The target was dTDP-fucosamine acetyltransferase.

Target sequence: MTDHEQTVRPARPEDIPGLVASSAGLFAEDAGTRDPSVDVDWPRRHGAESFAAALADPARLVLAVDHGGEVVGHLTGTLTEPSAVRPVKSATLNALYVRPAHRRGRVGGRLVAEFLSWAEARGATQAEVAAYAANPDAIRFYERQGFGAHAVTLRSVLGRKKEVGGETNDETEQAS

Starting minibinder sequence: GKEELRKILKILEEAFAKAKKLREDIATDPKVAGKYTEEEKKSFKRIGAALAYNIYVVSEALKQ

Modelled complex:
């Protein structure tokens, strides 16, 4: 029953080393295998300052997964105020990671539930998350948490010397 | 030494906790939010971030 010893809680400044390590794990596992344009060393170089700023920002949420005094996962979220273009308050789940050995006991679901509760308490009427198309497990996980497909981001790599130009509409669609 | 770092840490933690309560009240209570200008709210965030970072720095020094 080691999974029941995991606590989801608001992060604290003394958690920053563990949060940086958790962020590095996310970057390596998610972007590092799916997006070569991401600098996977970013958390090591800038993560401490970034988490310190997030912990002080009332529009941002930082959660830690605590197991025996060690940070084994995290979540970050952001509130966006209404604007003229989008006249609703919304929340974005920016990052969610739990070390593979600690992914039992539904801790990921507990992290998302806390994020949604935090957003609702602050007046958000919608929440969004992005997942790589190459990560179907993450997509299914978020669908189980009540997220549905909303929009897709499509990328074209530029500067390649290929016969296919930017104006060629190839209707052969890649699976998400 | 480490005794002085622990005293500094306690002061930083107390300041951060007070600033955190104010930031939370501003975020959840319009009456409290209305007491402060946008410039003041920006300053509270900057001060809070500096406090959080220094708590991290002192905490790391205490692990030596």
């Amino acid at each position: 029953m080691t999974d029941h010893e995991q606590t989801v809680r608001p992060a604290r400044p003394e958690d920053i080393p563990g949060l940086v390590a958790s962020s590095a794990g996310l970057f390596a596992e998610d972007a590092g295998t799916r997006d070569p344009s991401v600098d996977v060393d970013w958390p090591r170089r800038h993560g401490a300052e970034s988490f310190a700023a997030a912990l002080a920002d009332p529009a941002r949420l930082v959660l830690a997964v605590d197991h025996g005094g060690e940070v084994v996962g995290h979540l970050t979220g952001t509130l966006t105020e209404p604007s003229a273009v989008r006249p609703v308050k919304s929340a974005t789940l920016n990052a969610l990671y739990v070390r593979p050995a600690h992914r039992r006991g539904r801790v990921g679901g507990r992290l998302v539930a806390e994020f949604l509760s935090w957003a609702e308490a602050r007046g958000a009427t919608q929440a969004e998350v992005a997942a790589y198309a190459a990560n179907p497990d993450a997509i299914r996980f978020y669908e189980r948490q009540g997220f549905g497909a909303h929009a897709v981001t499509l990328r074209s790599v530029l500067g390649r010397k290929k016969e296919v130009g930017g104006e060629t509409n190839d209707e052969t669609e890649q699976a998400s | 030494g480490k005794e002085e770092l622990r005293k500094i840490l306690k002061i930083l933690e107390e300041a951060f906790a007070k600033a955190k309560k104010l930031r939370e009240d501003i975020a959840t209570d319009p009456k409290v939010a209305g007491k402060y200008t946008e410039e003041e709210k920006k300053s509270f965030k900057r001060i809070g971030a500096a406090l959080a970072y220094n708590i991290y720095v002192v905490s790391e020094a205490l692990k030596q």

Every structure and every effect on binding described here was computed, and none was measured in an experiment.

The first mutant, A52V, was predicted to bind more weakly than the starting design, which remained the parent. Ala52, on the binder's third helix, had nestled against the target's Pro13 and Ala52. With valine there, the binder could not be placed reliably on the target, which suggested that the site had no room for a branched side chain.

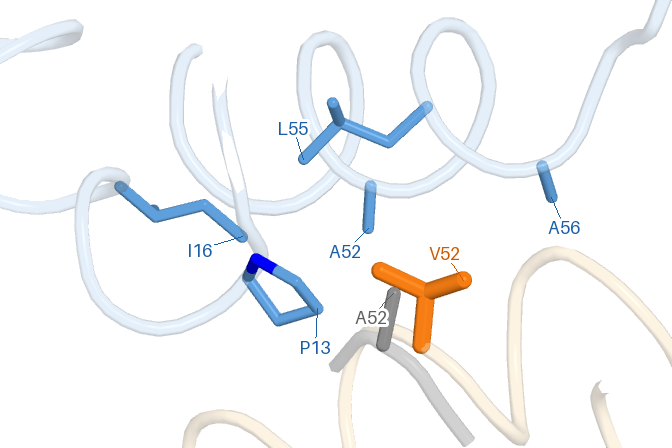
A52V, with the old side chain in gray, the new one in orange and target residues Pro13, Ile16, Ala52, Leu55 and Ala56 in blue. Throughout, dashed lines are the polar contacts of just the one model drawn; some don't hold up in repeat predictions, and the text doesn't count them.

With R23N, on the first helix, the modelled interface improved greatly. Arg23 had hydrogen-bonded to the backbone of target Ala56 and lain against that residue and Pro58. Asparagine kept the hydrogen bond and the proline contact, while binder Phe16 gained contacts with target Leu55 and Ala56. The shorter side chain probably let the helix settle closer. This mutant became the parent.

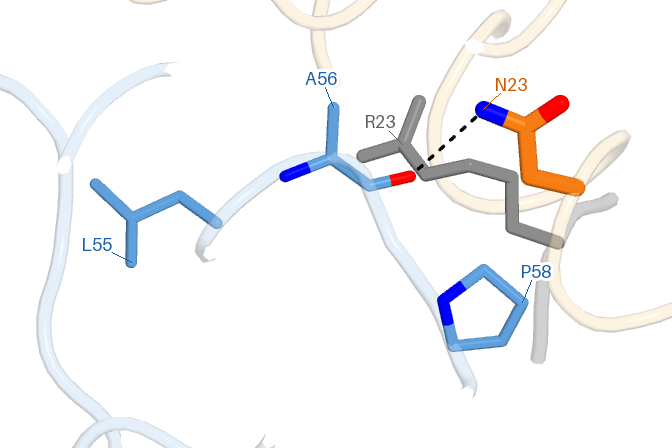
R23N beside target Leu55, Ala56 and Pro58.

F16Y/A49K/K63E was expected to be a weaker binder and was not kept. Binder Tyr16 still met target Pro13, but traded the nonpolar contacts with Leu55 and Ala56 for a hydrogen bond to the Leu55 backbone. On the third helix, Lys49 extended its contacts from target Ala53 to Glu49 and Ala52, and Glu63 lost the lysine's faint touch on target Pro17. Poorer seating of the aromatic ring was a plausible cause, though the swaps were not separated.

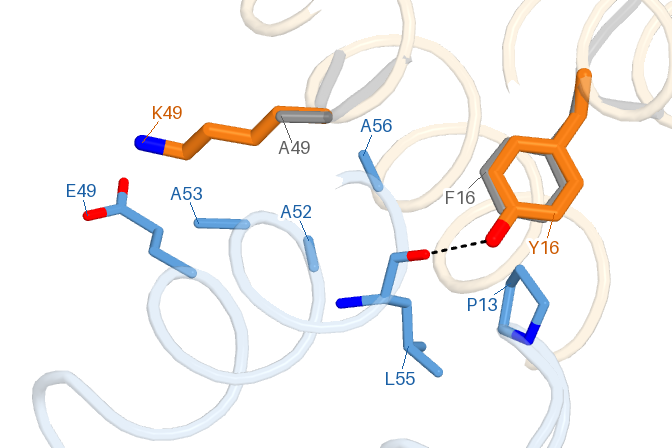
A49K and F16Y with target Pro13, Glu49, Ala52, Ala53, Leu55 and Ala56.

The modelled interface deteriorated sharply with F16I/E24W/G48L. In the parent, which was retained, Phe16 covered target Pro13, Leu55 and Ala56, while binder Glu24 and Gly48 only grazed target Pro58 and Ala56, respectively. The mutant had no dependable binding arrangement, so its contacts could not be read. Loss of the ring or crowding by the two enlarged side chains may have been responsible.

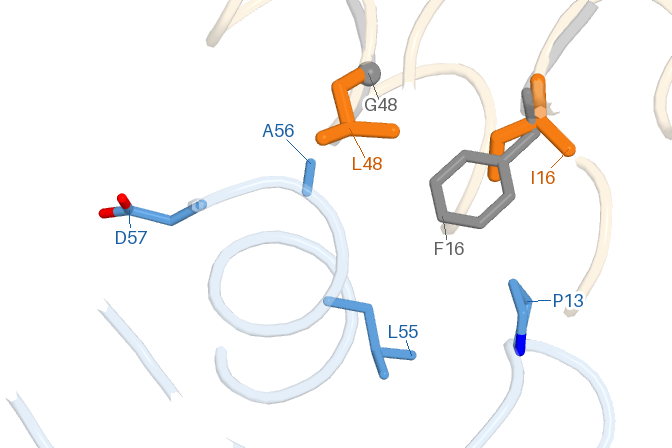
F16I and G48L laid onto the parent's pose, near target Pro13, Leu55, Ala56 and Asp57.

The Y56L mutant was predicted to bind more weakly and was set aside. Tyr56, on the binder's third helix, had spanned target Ile16, Pro17 and Ala48. Leucine no longer reached Ala48, and binder Glu60 lost its hold on target Pro17. The branched side chain seemed a poor substitute for the long, flat ring.

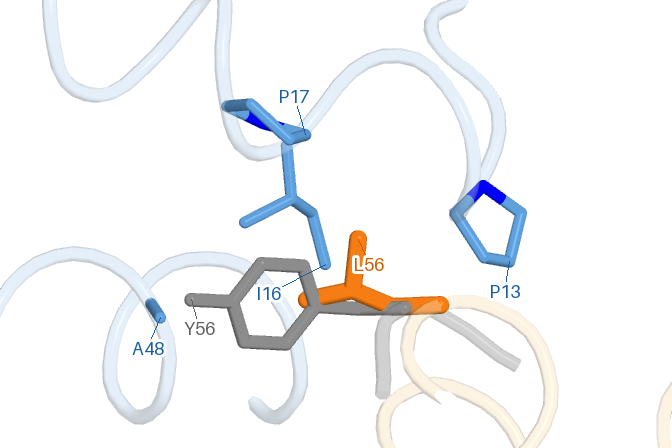
Y56L among target Pro13, Ile16, Pro17 and Ala48.

E60D left the modelled interface essentially unchanged. Glu60, near the end of the third helix, rested on target Pro17, which the shorter aspartate only brushed. That contact therefore appeared to contribute little, and the parent kept its glutamate.

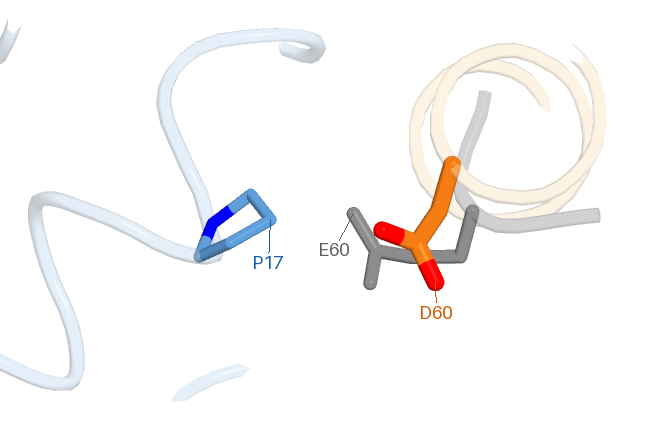
E60D next to target Pro17.

K45L was predicted to bind more tightly. Lys45, on the third helix, had lain against target Asp57 and formed a salt bridge with it, and leucine preserved the contact without the charge pair. An exposed salt bridge often earns little because water competes for both partners, but the contacts alone did not explain the gain. Leu45 was carried forward.

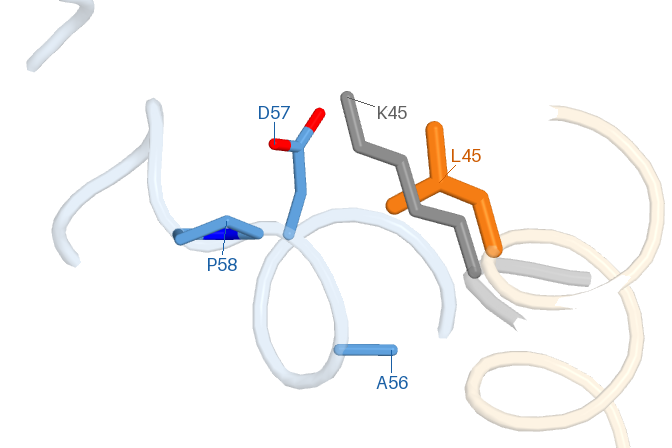
K45L with target Ala56, Asp57 and Pro58.

N23Y/L45M/I55V was expected to be a much weaker binder, so the parent stood. Binder Tyr23 leaned on target Ala56 and Pro58 without the backbone hydrogen bond, and binder Phe16 lost contact with target Ala56. On the third helix, Met45 added target Pro58 to its Asp57 contact, and Val55 added target Glu14 to its Pro13 contact. The losses pointed to the bulky tyrosine, although the other swaps may have contributed.

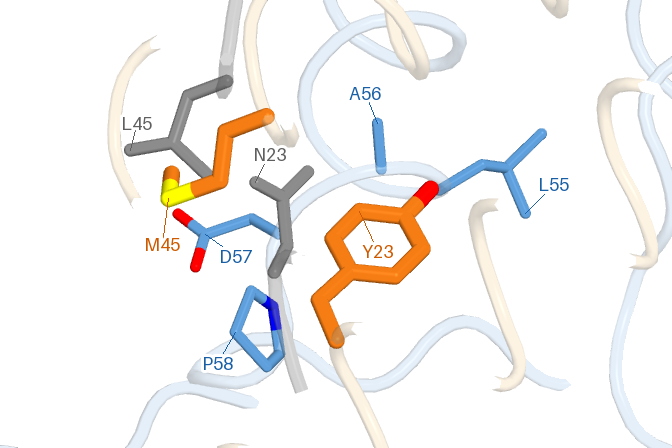
N23Y and L45M around target Leu55, Ala56, Asp57 and Pro58.

With N23W alone, the modelled interface deteriorated severely. Tryptophan still touched target Pro58 but made no hydrogen bond to the target's Ala56 backbone, and binder Ala27 lost its own contact with Pro58. A large ring here probably held the first helix away from the target's loop. The parent kept Asn23.

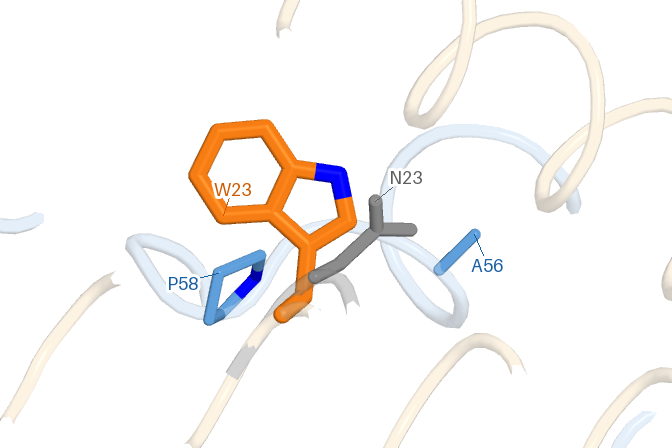
N23W beside target Ala56 and Pro58.

Far weaker binding was predicted for E24N/A49R/Y56V, which was dropped. Binder Asn24 skimmed target Pro58 as the glutamate had. Binder Arg49 formed a salt bridge with target Glu49 and lay along Ala52 and Ala53, and binder Lys20 gained a hydrogen bond to the target's Leu55 backbone. However, binder Val56 fell short of target Ala48, and binder Tyr53 came off target Ala52. The new polar bonds apparently could not make up for the lost packing.

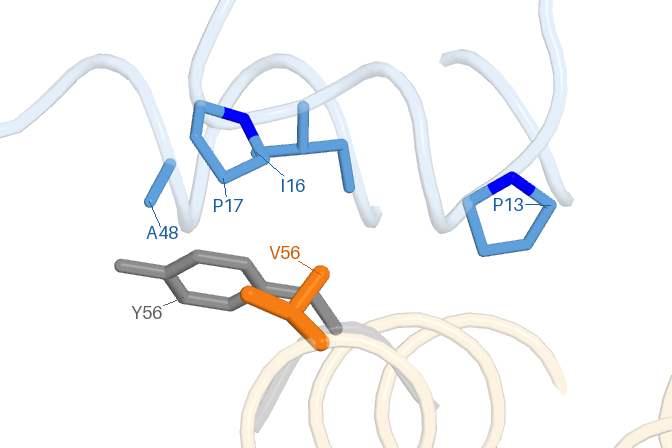
Y56V with target Pro13, Ile16, Pro17 and Ala48.

I8L/E13Q/Y56A was expected to be a stronger binder and became the parent. On the first helix, Glu13 had placed a negative charge close to target Glu14, and glutamine replaced that pairing with a hydrogen bond. Binder Ala56 retained only the tyrosine's contact with target Ile16, and position 8 had no lasting contact before or after. Relief of charge repulsion was the likeliest explanation, but no mutant isolated it.

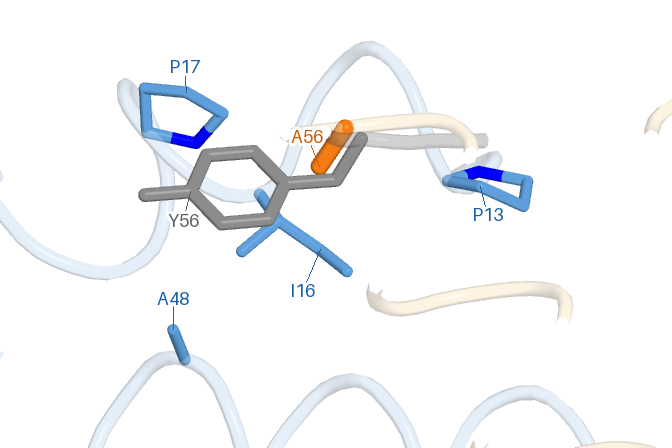
Y56A facing target Pro13, Ile16, Pro17 and Ala48.

The N23Y/A49M/S59H mutant was predicted to bind far more weakly and was not adopted. Binder Tyr23 kept the contact with target Pro58 but again lacked the backbone hydrogen bond. On the third helix, Met49 spread across target Glu49, Ala52 and Ala53, and His59 rested on target Glu14, which serine had scarcely reached. The result matched the earlier aromatic swaps at position 23, suggesting that added contact elsewhere did not compensate.

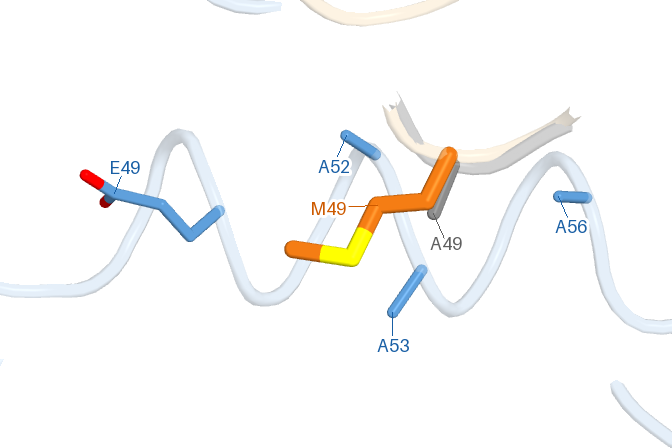
A49M over target Glu49, Ala52, Ala53 and Ala56.

With L45R/A52T/S59Q, the modelled interface deteriorated greatly, and the parent was kept. Binder Leu45 had touched target Asp57, binder Ala52 had sat against target Pro13 and Ala52, and binder Ser59 had grazed target Glu14. No trustworthy placement emerged for the mutant. Threonine branches like valine, so crowding at binder position 52 was a reasonable but unproven explanation.

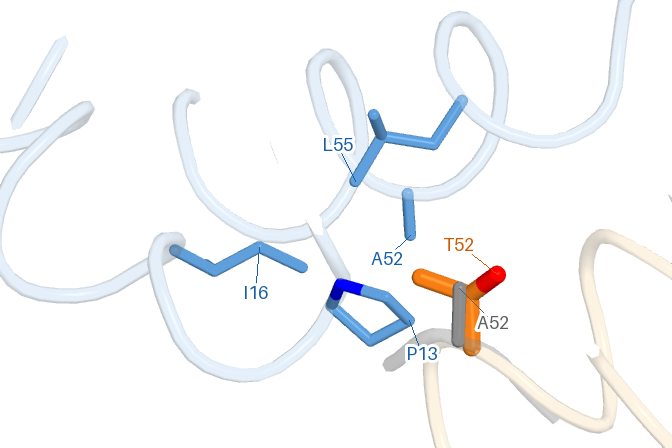
A52T among target Pro13, Ile16, Ala52 and Leu55.

A56L was expected to be a weaker binder. Leucine added target Pro17 to the alanine's contact with Ile16, so lost contact did not account for the result. Leucine had now fared worse than both tyrosine and alanine at this binder position, which hinted that shape mattered more than size. Alanine stayed.

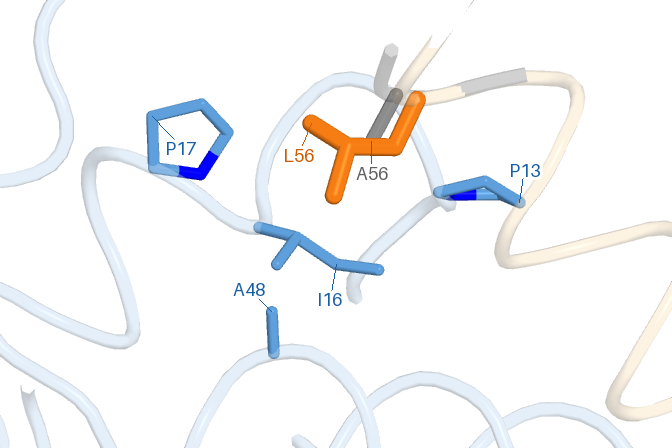
A56L near target Pro13, Ile16, Pro17 and Ala48.

For K20R/N23W/A56E, the prediction was much weaker binding, and none of the swaps was kept. Binder Arg20 made only glancing contacts along target Leu55 to Pro58, where lysine had brushed Leu55. Binder Glu56 brought a charge against the target's nonpolar Ile16 and Pro17. Binder Trp23 once more cost the backbone hydrogen bond and the contact between binder Ala27 and target Pro58. Given its effect alone, the tryptophan could have explained much of the decline.

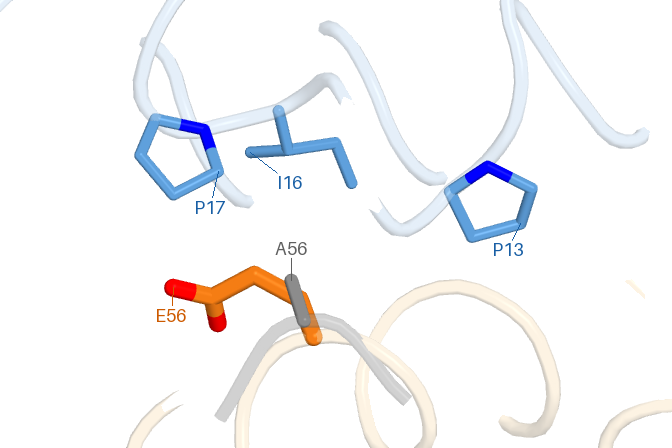
A56E with target Pro13, Ile16 and Pro17.

G34A made no appreciable difference to the modelled interface. Neither glycine nor alanine at this position on the second helix held any persistent contact with the target, and the parent kept glycine.

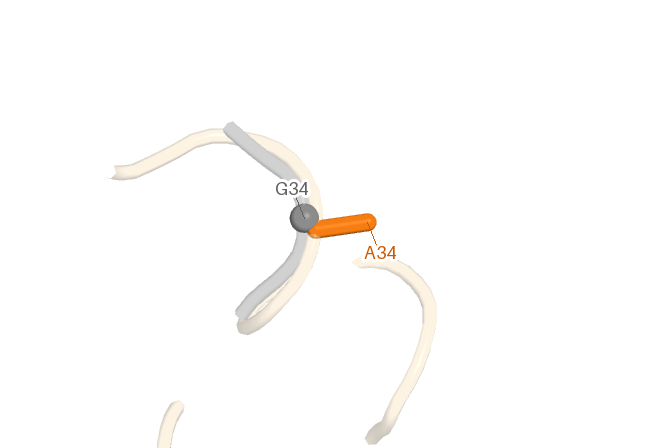
G34A, with no target residue near enough to be drawn.

L45K was predicted to bind about as tightly as the parent, so leucine remained. The returning lysine lay against target Asp57 and restored the salt bridge. Leucine's earlier advantage thus seemed to depend on the rest of the sequence, and in neither comparison did the charge pair bring a net gain.

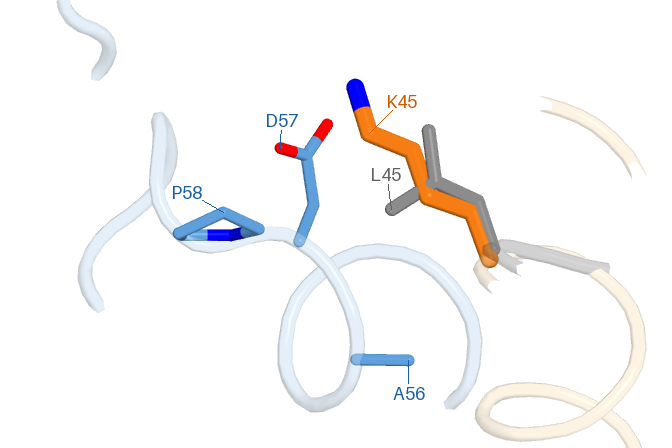
L45K beside target Ala56, Asp57 and Pro58.

With A27R, the modelled interface held about level, and the swap was not taken up. Arginine on the first helix kept the alanine's contact with target Pro58, reached target Ala59 and formed a salt bridge with target Glu81. It also approached the target's positively charged Lys89, so attraction and repulsion may have cancelled.

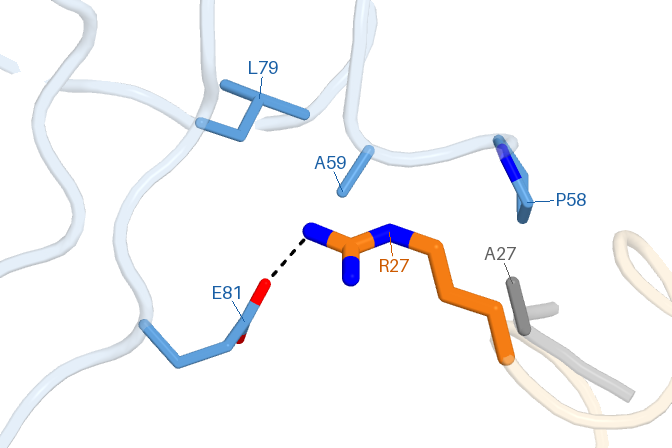
A27R with target Pro58, Ala59, Leu79 and Glu81.

A49K was expected to be neither a stronger nor a weaker binder, and the parent kept alanine. Lysine added target Glu49 and Ala52 to the existing Ala53 contact without evident benefit. This suggested that the decline with F16Y/A49K/K63E had come from the other swaps, although the parent had since changed.

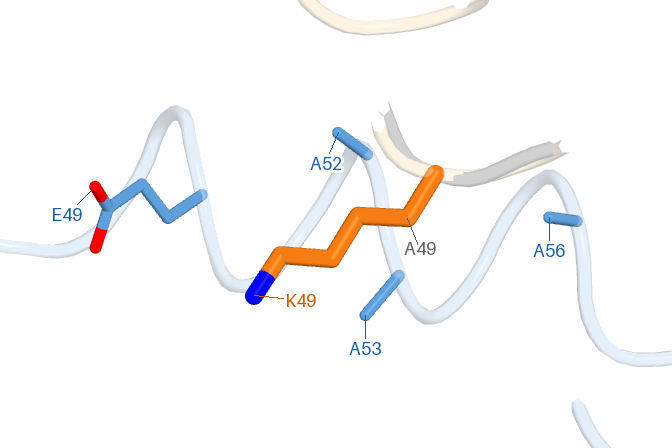
A49K across target Glu49, Ala52, Ala53 and Ala56.

The best design overall carried I8L/E13Q/R23N/K45L/Y56A. It was predicted to bind far more tightly than the starting design, and its interface was modelled with confidence.

Final sequence: GKEELRKLLKILQEAFAKAKKLNEDIATDPKVAGKYTEEEKKSFLRIGAALAYNIAVVSEALKQ

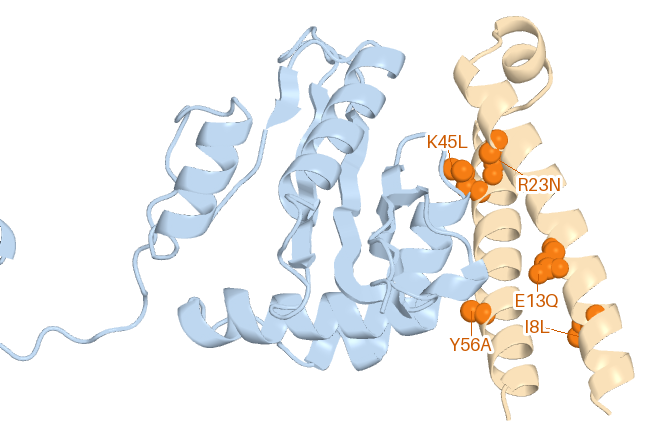
The whole final complex, with the target in pale blue, the binder in pale orange and the side chains that differ from the start as orange spheres.

Against this target, the predictions favored a close fit by the binder's first and third helices. The clearest preference was at binder position 23, for a compact polar side chain, asparagine, that hydrogen-bonded to the backbone of target Ala56 and left binder Ala27 against target Pro58. Phenylalanine at 16 covered the target's nonpolar Pro13, Leu55 and Ala56, and neutral glutamine at 13 suited target Glu14, though the evidence for both came from combined swaps.

On the third helix, the predictions favored a small alanine at 52, against target Pro13 and Ala52. Binder Tyr53 lay over target Ala48, Glu49 and Ala52, and binder Ile55 met target Pro13 and Glu14, but neither was varied alone. Leucine or lysine served at 45, alanine or lysine at 49, and either acidic residue at 60, while alanine and tyrosine each outperformed leucine at 56.

The predictions argued against arginine or large rings at binder position 23, branched side chains at 52 and leucine at 56, and more tentatively against replacing Phe16 or placing a negative charge beside target Glu14. Extra salt bridges and broader contact did not reliably improve the modelled interface.